Side-chain swaps in a nanobody against a Lolium translocase subunit

An arginine one helical turn beyond a cysteine was the most distinctive residue of the site, offering both a positive charge and a long stem to pack against. It belonged to the target, a mitochondrial import inner membrane translocase subunit from Lolium, possibly represented by a single domain. Every structure and binding verdict here came from computation, and none from experiment.

Target sequence: MDASGVNPRLLALIEEEKRKVIANEIIAKLTDTCWDKCITGSIGSSFSNSEVACLSNCAARFAELKMHIMQQFQKR

Starting nanobody: QVQLQESGGGLVQAGGSLRLSCAASGRTDGILLSGWYRQAPGKERELVATITPRSVTDYADSVRGRFTIARDNAKNTVYLQMNSLNPEDTAVYYCNALSFDADDVKIINYWGQGTQVTVSS

Computed backbone of the complex, before any changes:
Amino acid sequence: MDASGVNPRLLALIEEEKRKVIANEIIAKLTDTCWDKCITGSIGSSFSNSEVACLSNCAARFAELKMHIMQQFQKR
Amino acid sequence: QVQLQESGGGLVQAGGSLRLSCAASGRTDGILLSGWYRQAPGKERELVATITPRSVTDYADSVRGRFTIARDNAKNTVYLQMNSLNPEDTAVYYCNALSFDADDVKIINYWGQGTQVTVSS
Repeated sequence: MDASGVNPRLLALIEEEKRKVIANEIIAKLTDTCWDKCITGSIGSSFSNSEVACLSNCAARFAELKMHIMQQFQKR
Repeated sequence: QVQLQESGGGLVQAGGSLRLSCAASGRTDGILLSGWYRQAPGKERELVATITPRSVTDYADSVRGRFTIARDNAKNTVYLQMNSLNPEDTAVYYCNALSFDADDVKIINYWGQGTQVTVSS
């Protein structure tokens, strides 16, 4: 423990886990929205070309979202 | 597609409190993360607090313990309760929403026009 009675390693772990929880919630919402947008019919043995293109476009948004989240937490 | 309107700013003495409101309208179902930023004269805009749709919150170190972010889903409104204010909190406070537009498949940041908070000694 440091002089204040607070364990710095525990504090850092708690903050890291909170950031993971936030990121997971945001990613889950994007995933659900993309699935609903892209998958409009029954799923057979494979996805159609239009479904693949739609899902690929959404996957690019995950990378953008990750960058936004990293920038937000970096500026704390 | 999303409009954000801040209110609740003003002049307050050091040690006082203010509550900011950010009402969202338009296509709010795509909001992924809401937050408050502030910009003091001559400084860069800095993050103050964020809240997820499921109310997971995060705060800048400079405000942790003094400010509380909350949401009212029925009103599409995010609040920032600011307690124990000091002159260093003087800034224009901006509401922000990071949103996903499913129709255009885009990630978009929306900003309000800002509300002035002035803390006198």

Numbering ran sequentially along each chain and followed no antibody scheme. The nanobody's CDR1 loop lay against the target's Ile26 and Lys29, CDR2 against Ile22 and Glu25, and CDR3 around the arginine, Arg61. Each variant was compared with the reference, the best design up to that point. Below, swapped residues are the nanobody's, and the partners they touched are the target's.

1. The variant changed aspartate 29 to serine, threonine 52 to serine and isoleucine 107 to phenylalanine. Asp29 had made a backbone hydrogen bond to Lys29, Thr52 had touched Ile22 and hydrogen-bonded to Glu25, and Ile107 had rested on Arg61. For predicted binding, the set was severely detrimental. No reliable complex emerged; the ring may have crowded the Arg61 surface, but no swap could be singled out.

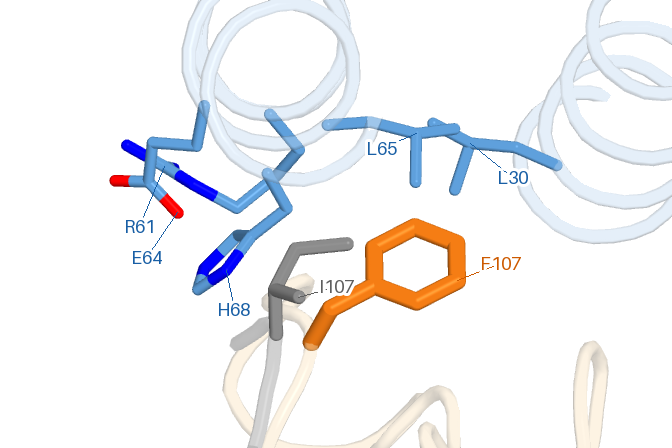
Isoleucine 107 to phenylalanine, overlaid on the reference pose near Arg61, Leu65 and His68, with the old side chain gray, the new one orange and target residues blue. Each close-up shows one of several predicted models, with close polar atoms joined by dashes; some don't hold up in repeat predictions, and the text doesn't count them.

2. The swaps were threonine 57 to alanine, aspartate 58 to tyrosine, alanine 102 to valine and lysine 106 to threonine. Thr57 had a backbone hydrogen bond to Lys18, while Asp58 touched Ile22 and paired with Arg76 but sat near the like-charged Glu15. Ala102 grazed Thr33 and Lys37, and Lys106 grazed Arg61. In the calculations, the changes appeared neutral. Tyr58 met Arg19, Ile22 and Phe73, and Val102 settled on Thr33 and Lys37, perhaps offsetting the lost Lys18 bond and Arg76 salt bridge.

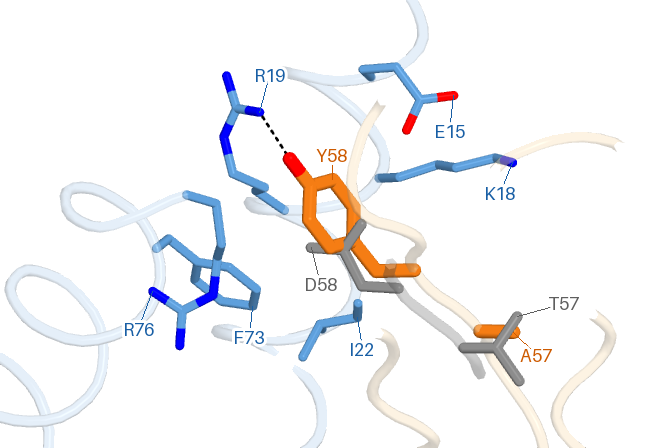
Aspartate 58 to tyrosine and threonine 57 to alanine, with Lys18, Arg19, Ile22 and Phe73.

3. Tyrosine 59 to tryptophan altered a CDR2 residue that only brushed Arg76. The nanobody was predicted to bind about as before. Trp59 merely skimmed Lys18, suggesting a peripheral position. The nanobody's Asp58 lost its salt bridge to Arg76, which therefore seemed dispensable.

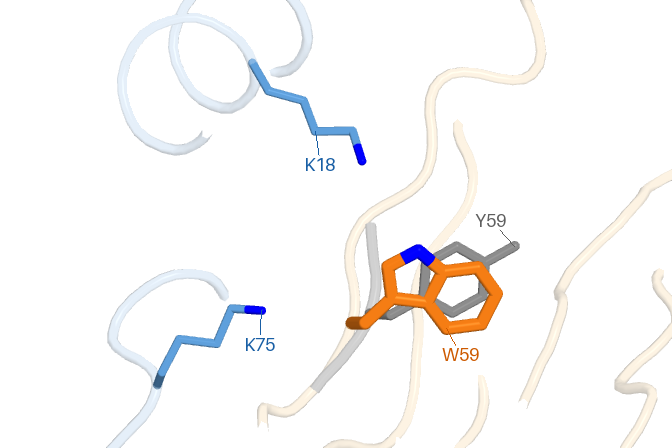
Tyrosine 59 to tryptophan, with Lys18 and Lys75.

4. Leucine 32 to proline came with phenylalanine 100 to serine and valine 105 to threonine. Leu32 had contacted Ile26, Lys29 and Leu65; Phe100 had covered Leu30, Thr33, Cys34, Cys58 and Arg61; and Val105 had met Asn57, Cys58 and Arg61. The variant was expected to bind much more weakly than the reference. It could not be placed with confidence, plausibly because hydroxyls replaced nonpolar packing while proline constrained CDR1.

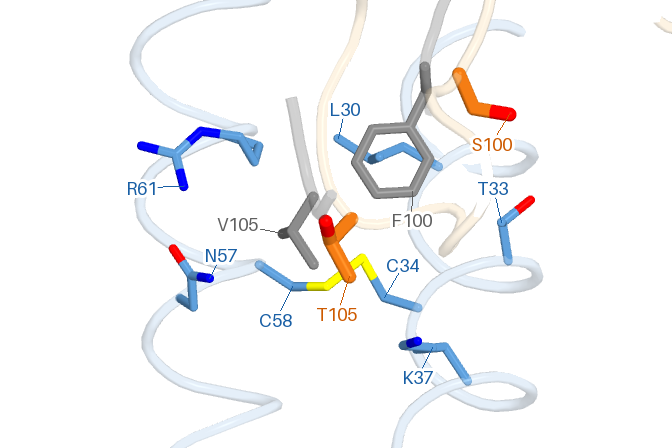
Phenylalanine 100 to serine and valine 105 to threonine, overlaid on the reference pose near Leu30, Cys58 and Arg61.

5. The variant combined valine 56 to methionine, aspartate 58 to leucine and valine 105 to tryptophan. Val56 had rested on Ile22, Asp58 between Glu15 and Arg76, and Val105 on Asn57, Cys58 and Arg61. For modelled binding, the combination was beneficial, and it became the reference. Met56 spanned Lys18, Val21 and Ile22, and Leu58 leaned on Arg19. Trp105 covered Lys37, Cys54, Asn57 and Cys58, with a backbone hydrogen bond to Arg61. Broader nonpolar coverage probably helped, although the credit could not be divided.

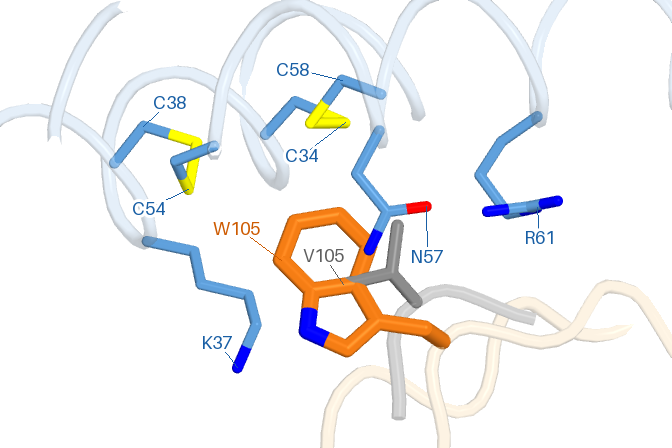
Valine 105 to tryptophan, with Lys37, Cys54, Asn57, Cys58 and Arg61.

6. The swaps were threonine 52 to tryptophan, arginine 54 to lysine and isoleucine 107 to leucine. Thr52 and Arg54 had both engaged Glu25, the former also touching Ile22, while Ile107 lay along Arg61, Glu64, Leu65 and His68. The changes appeared to compromise computed binding greatly, leaving no dependable arrangement. Tryptophan may have been too large for position 52, though the subtler swaps could not be excluded.

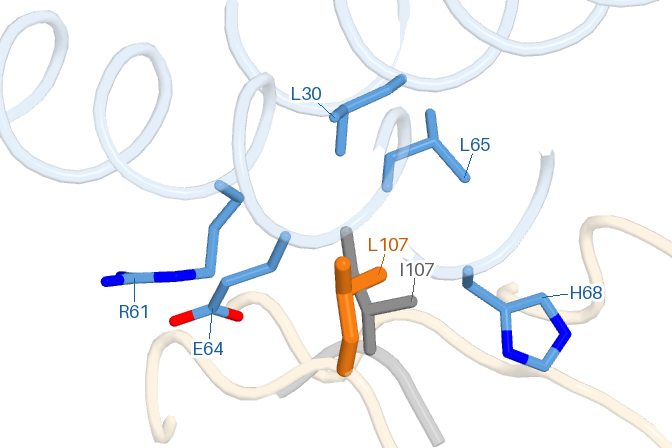
Isoleucine 107 to leucine, with Arg61, Glu64, Leu65 and His68.

7. Threonine 52 to glycine accompanied tyrosine 59 to asparagine, phenylalanine 100 to leucine and aspartate 104 to glutamine. Thr52 had contacted Ile22 and Glu25, and Phe100 had covered Leu30, Thr33, Cys34 and Arg61; the others had no lasting partner. The nanobody was now predicted to bind more readily, and all four swaps were carried forward. Leu100 kept Leu30 and Arg61, while the other new residues made little or no contact. The nanobody's Pro53 gained Glu25 and Ile26, and its Leu32 gained Leu30, so smaller side chains may have let the loops seat more closely.

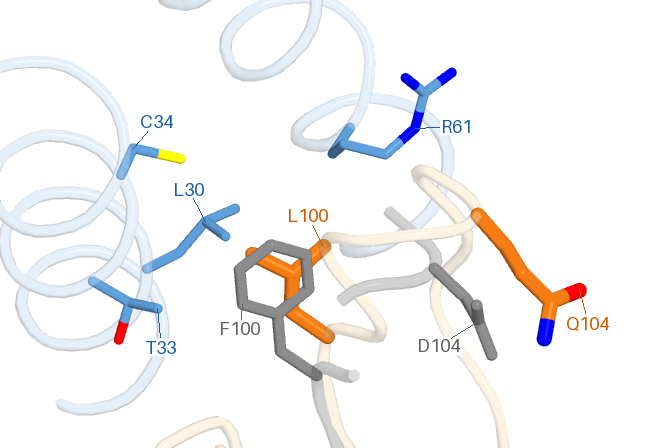
Phenylalanine 100 to leucine and aspartate 104 to glutamine, with Leu30, Thr33, Cys34 and Arg61.

8. The variant changed leucine 33 to proline, proline 53 to leucine, serine 55 to glycine and leucine 98 to asparagine. Leu33 had touched Ile26; Pro53, Glu25, Ile26 and Lys29; and Leu98, His68. Ser55 had a backbone hydrogen bond to Glu25. Far weaker binding than the reference's was expected, and no trustworthy complex formed. Altering proline and glycine positions may have reshaped CDR1 and CDR2 together.

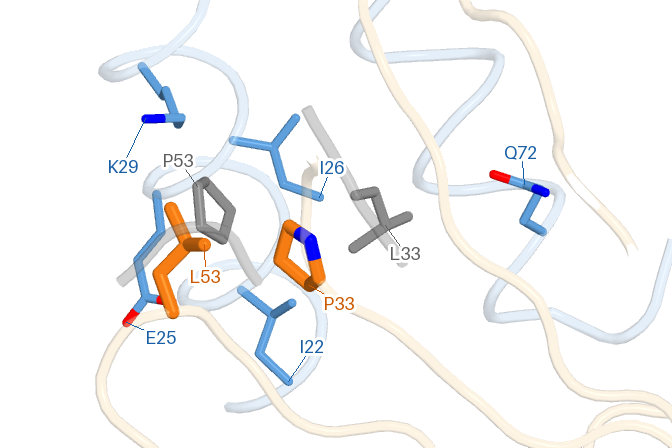
Proline 53 to leucine and leucine 33 to proline, with Glu25, Ile26 and Lys29.

9. Aspartate 29 to serine was paired with leucine 33 to aspartate and proline 53 to glycine. Asp29 had bonded to Lys29 through the backbone, and Leu33 and Pro53 had shared Ile26. For predicted binding, the set was strongly detrimental. The model found no convincing placement, perhaps because a carboxylate faced the nonpolar Ile26 while glycine loosened CDR2.

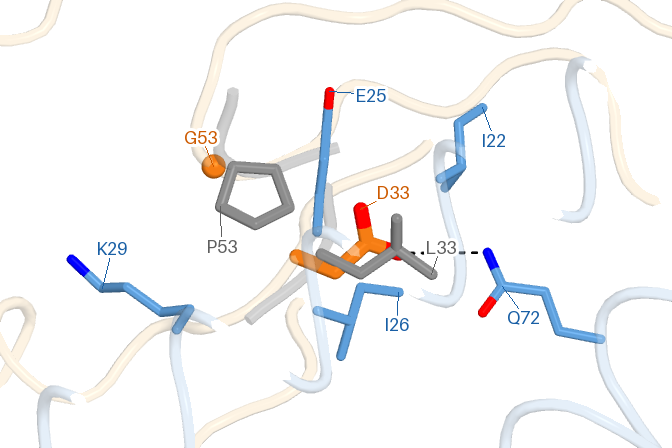
Leucine 33 to aspartate and proline 53 to glycine, with Glu25, Ile26 and Lys29.

10. The swaps were aspartate 29 to leucine, leucine 58 to asparagine and tryptophan 105 to aspartate. Asp29 had held Lys29; Leu58 had contacted Glu15, Lys18, Arg19 and Phe73; and Trp105 had covered Cys54, Asn57, Cys58 and Arg61. The calculations pointed to a large loss of binding, with no settled pose. Small polar residues had replaced nonpolar packing at both ends of the interface, a likely cause.

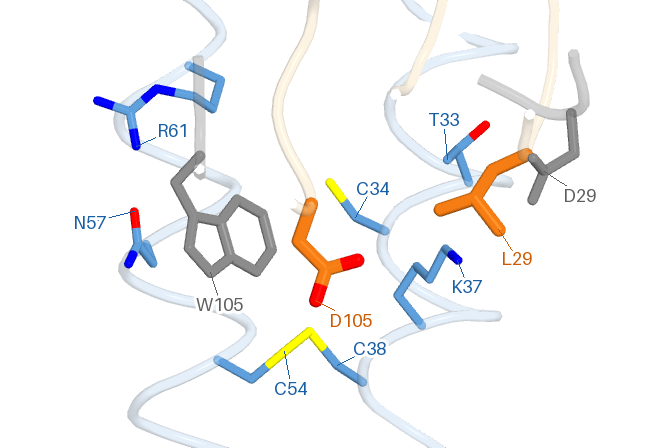
Tryptophan 105 to aspartate and aspartate 29 to leucine, overlaid on the reference pose near Lys37, Cys54 and Arg61.

11. The variant carried leucine 58 to phenylalanine, alanine 102 to proline and isoleucine 107 to valine. Leu58 had touched Glu15, Lys18, Arg19 and Phe73; Ala102, Lys37; and Ile107, Arg61, Glu64 and His68. The nanobody was predicted to bind much less readily. Phe58 kept only Arg19 and Phe73, Pro102 stayed on Lys37, and the shorter Val107 no longer reached Arg61. With new contacts appearing elsewhere, these losses did not fully explain the drop.

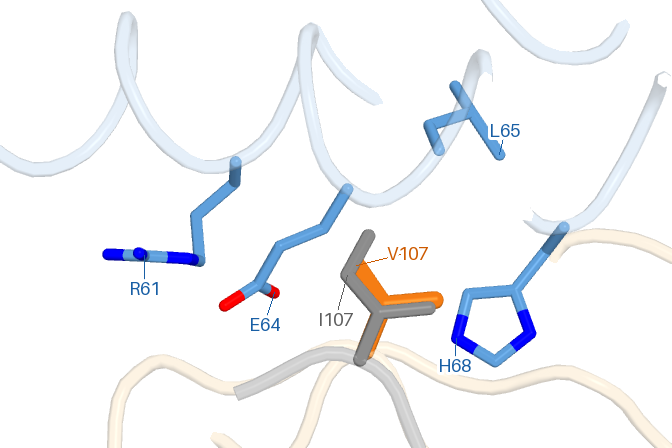
Isoleucine 107 to valine, with Arg61, Glu64, Leu65 and His68.

12. Proline 53 to tyrosine came with methionine 56 to arginine and alanine 102 to tryptophan. Pro53 had sat on Glu25, Ile26 and Lys29; Met56 on Lys18, Val21 and Ile22; and Ala102 on Lys37. The variant was expected to bind far more weakly than the reference. Its placement was unreliable, possibly through added bulk or through a positive charge beside Lys18.

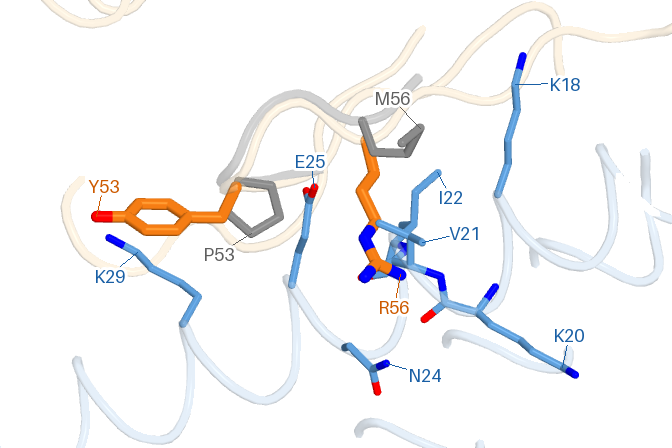
Methionine 56 to arginine and proline 53 to tyrosine, overlaid on the reference pose near Lys18, Ile22 and Glu25.

13. The swaps were proline 53 to glycine, leucine 98 to phenylalanine and tryptophan 105 to tyrosine. Pro53 had adjoined Glu25, Ile26 and Lys29, Leu98 had met His68, and Trp105 had covered the patch around Cys58. For computed binding, they were highly detrimental, and no credible complex resulted. Keeping an aromatic ring at 105 was not enough, though either other swap might have been responsible.

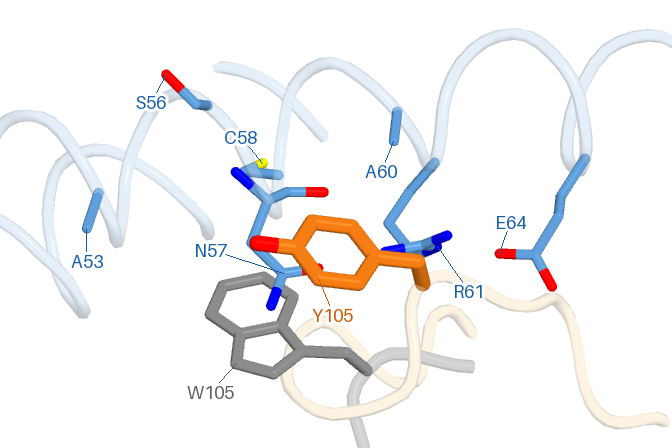
Tryptophan 105 to tyrosine, overlaid on the reference pose near Asn57, Cys58 and Arg61.

14. Leucine 32 to glutamate replaced a CDR1 side chain lying on Ile26, Lys29 and Leu30. In the model, it appeared to compromise binding severely. Glu32 formed a salt bridge with Lys29 but lost Leu30, and the nanobody shifted, breaking its backbone hydrogen bonds from Asp29 to Lys29 and from Arg54 to Glu25. The ion pair apparently could not repay placing a charge against nonpolar residues.

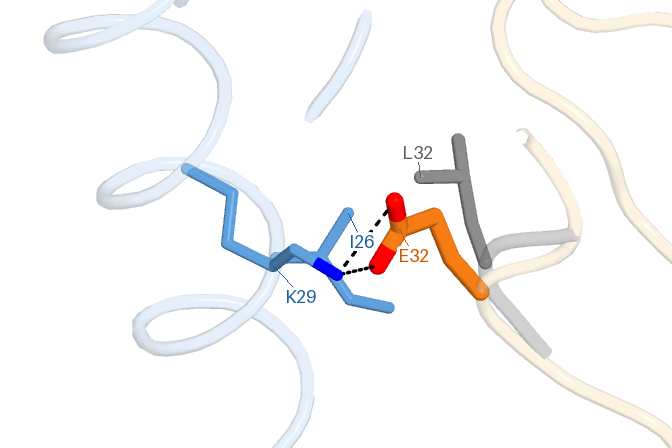
Leucine 32 to glutamate, with the old binder overlaid on the new pose near Ile26 and Lys29.

15. Arginine 54 to tyrosine changed a residue that lay against Glu25 and bonded to it through the backbone. The nanobody was predicted to bind much as before. Tyr54 preserved both interactions, reached Ala28 and Lys29, and hydrogen-bonded to Asp32, while the nanobody's Asp29 lost its bond to Lys29. The backbone contact probably mattered more here than the charge.

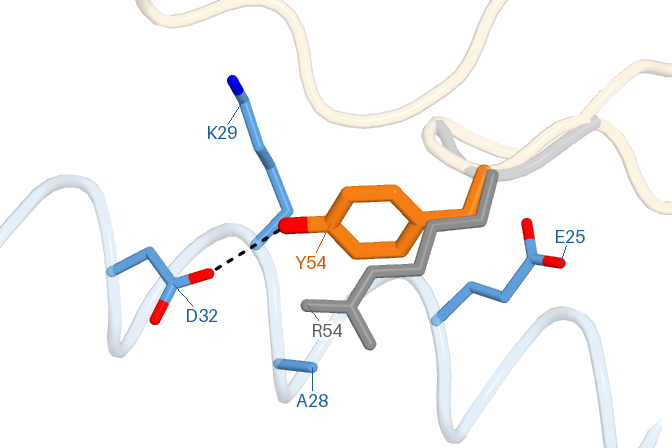
Arginine 54 to tyrosine, with Glu25, Ala28, Lys29 and Asp32.

16. Proline 53 to glutamate removed the ring resting on Glu25, Ile26 and Lys29. The variant was expected to bind much more weakly than the reference. Glu53 paired with Lys29 and made a backbone hydrogen bond to Glu25, but left Ile26, and the nanobody's Ser55 and Met56 lost their own backbone bonds to Glu25. Proline had probably both covered Ile26 and held the loop in shape.

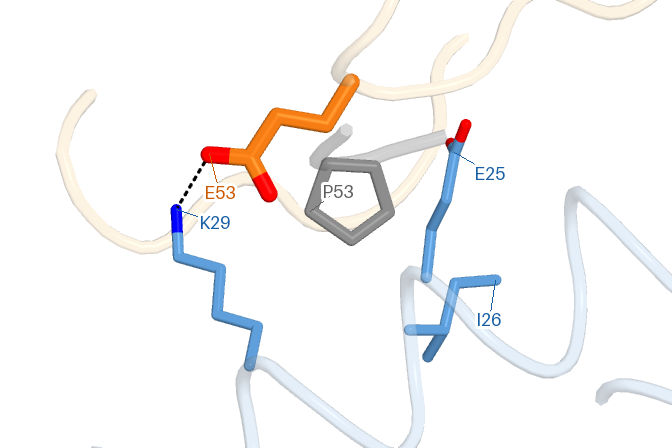
Proline 53 to glutamate, with Glu25, Ile26 and Lys29.

17. The variant combined glycine 52 to threonine, threonine 57 to alanine and tryptophan 105 to valine. Gly52 had skimmed Ile22 and Glu25, Thr57 had brushed Lys18 and Ile22, and Trp105 had covered Cys54, Asn57, Cys58 and Arg61. For predicted binding, the set was detrimental. Thr52 regained its hydrogen bond to Glu25, but the nanobody's Pro53 lost its packing; Ala57 grazed Lys18, and Val105 touched only Lys37 and Cys58. Either reversion, at 52 or 105, could have accounted for the decline.

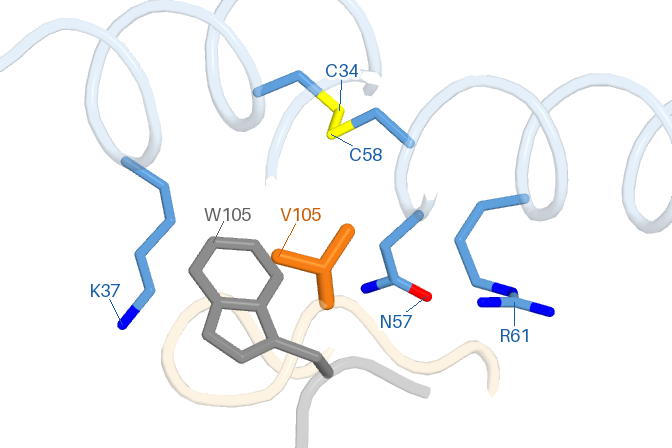
Tryptophan 105 to valine, with the old binder overlaid on the new pose near Lys37, Cys58 and Arg61.

18. Isoleucine 107 to glutamate altered a CDR3 residue set against Arg61, Glu64 and His68. It appeared to compromise modelled binding greatly, leaving no well-defined complex. Although Arg61 offered an opposite charge, the carboxylate presumably sacrificed nonpolar packing and was repelled by Glu64.

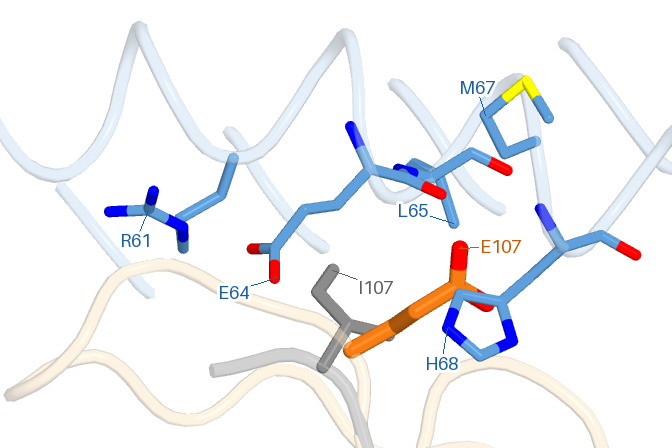
Isoleucine 107 to glutamate, overlaid on the reference pose near Arg61, Glu64 and His68.

19. Glycine 30 to aspartate added a side chain where CDR1 had only grazed Thr33. The nanobody was predicted to bind more readily, and the variant became the reference. Asp30 formed a salt bridge with Lys37, which the nanobody's Leu100 also came to touch, while its Asn109 lost a hydrogen bond to His68. This charge probably helped because it found a partner without displacing a nonpolar side chain.

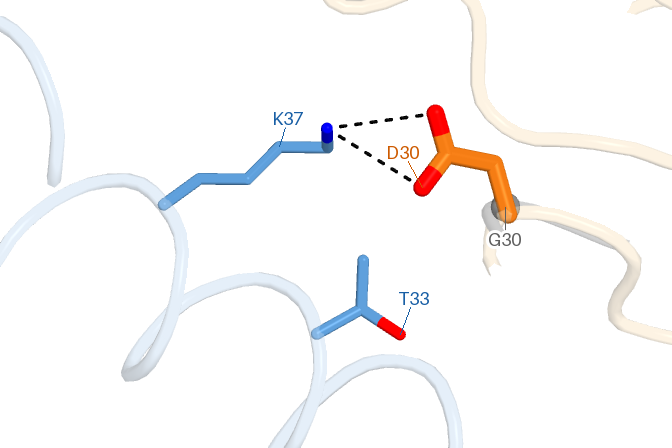
Glycine 30 to aspartate, with Thr33 and Lys37.

Variant 19 was the best design overall. It retained the swaps of variants 5 and 7, had a confidently modelled interface, and was predicted to bind far better than the starting nanobody.

Final nanobody: QVQLQESGGGLVQAGGSLRLSCAASGRTDDILLSGWYRQAPGKERELVATIGPRSMTLNADSVRGRFTIARDNAKNTVYLQMNSLNPEDTAVYYCNALSLDADQWKIINYWGQGTQVTVSS

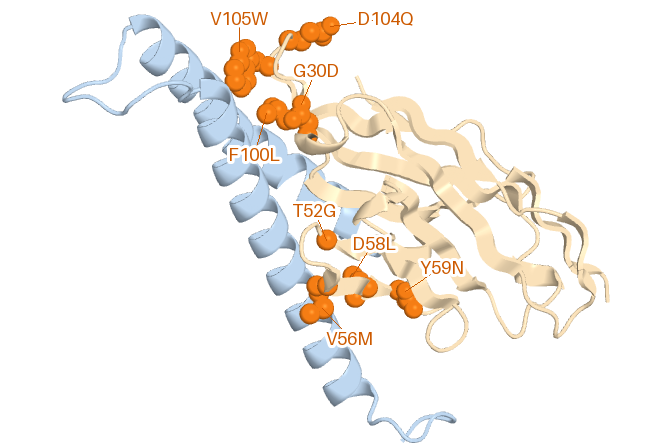
The final complex, with the target pale blue, the nanobody pale orange and side chains differing from the start as orange spheres.

The predictions favored nonpolar packing along the target's helices, including the stems of its charged residues. Single swaps gave the firmest support to the nanobody's Leu32 against Lys29 and Leu30, Pro53 against Glu25 and Ile26, and Ile107 along Arg61 to His68. Grouped swaps favored a broad tryptophan at 105 over Cys54 and Cys58, methionine at 56 against Val21 and Ile22, leucine at 58 near Arg19 and Phe73, leucine at 100 on Leu30, and glycine at 52. Nanobody positions 54 and 59 accepted different large side chains, with backbone hydrogen bonds from CDR2 to Glu25 apparently anchoring that loop.

An added acid was favored at nanobody position 30, facing Lys37, but strongly disfavored at 32, 53 and 107, even where a salt bridge formed. The predictions thus favored adding charge beside the packed surface, and avoiding any exchange of a well-seated nonpolar residue for an ion pair.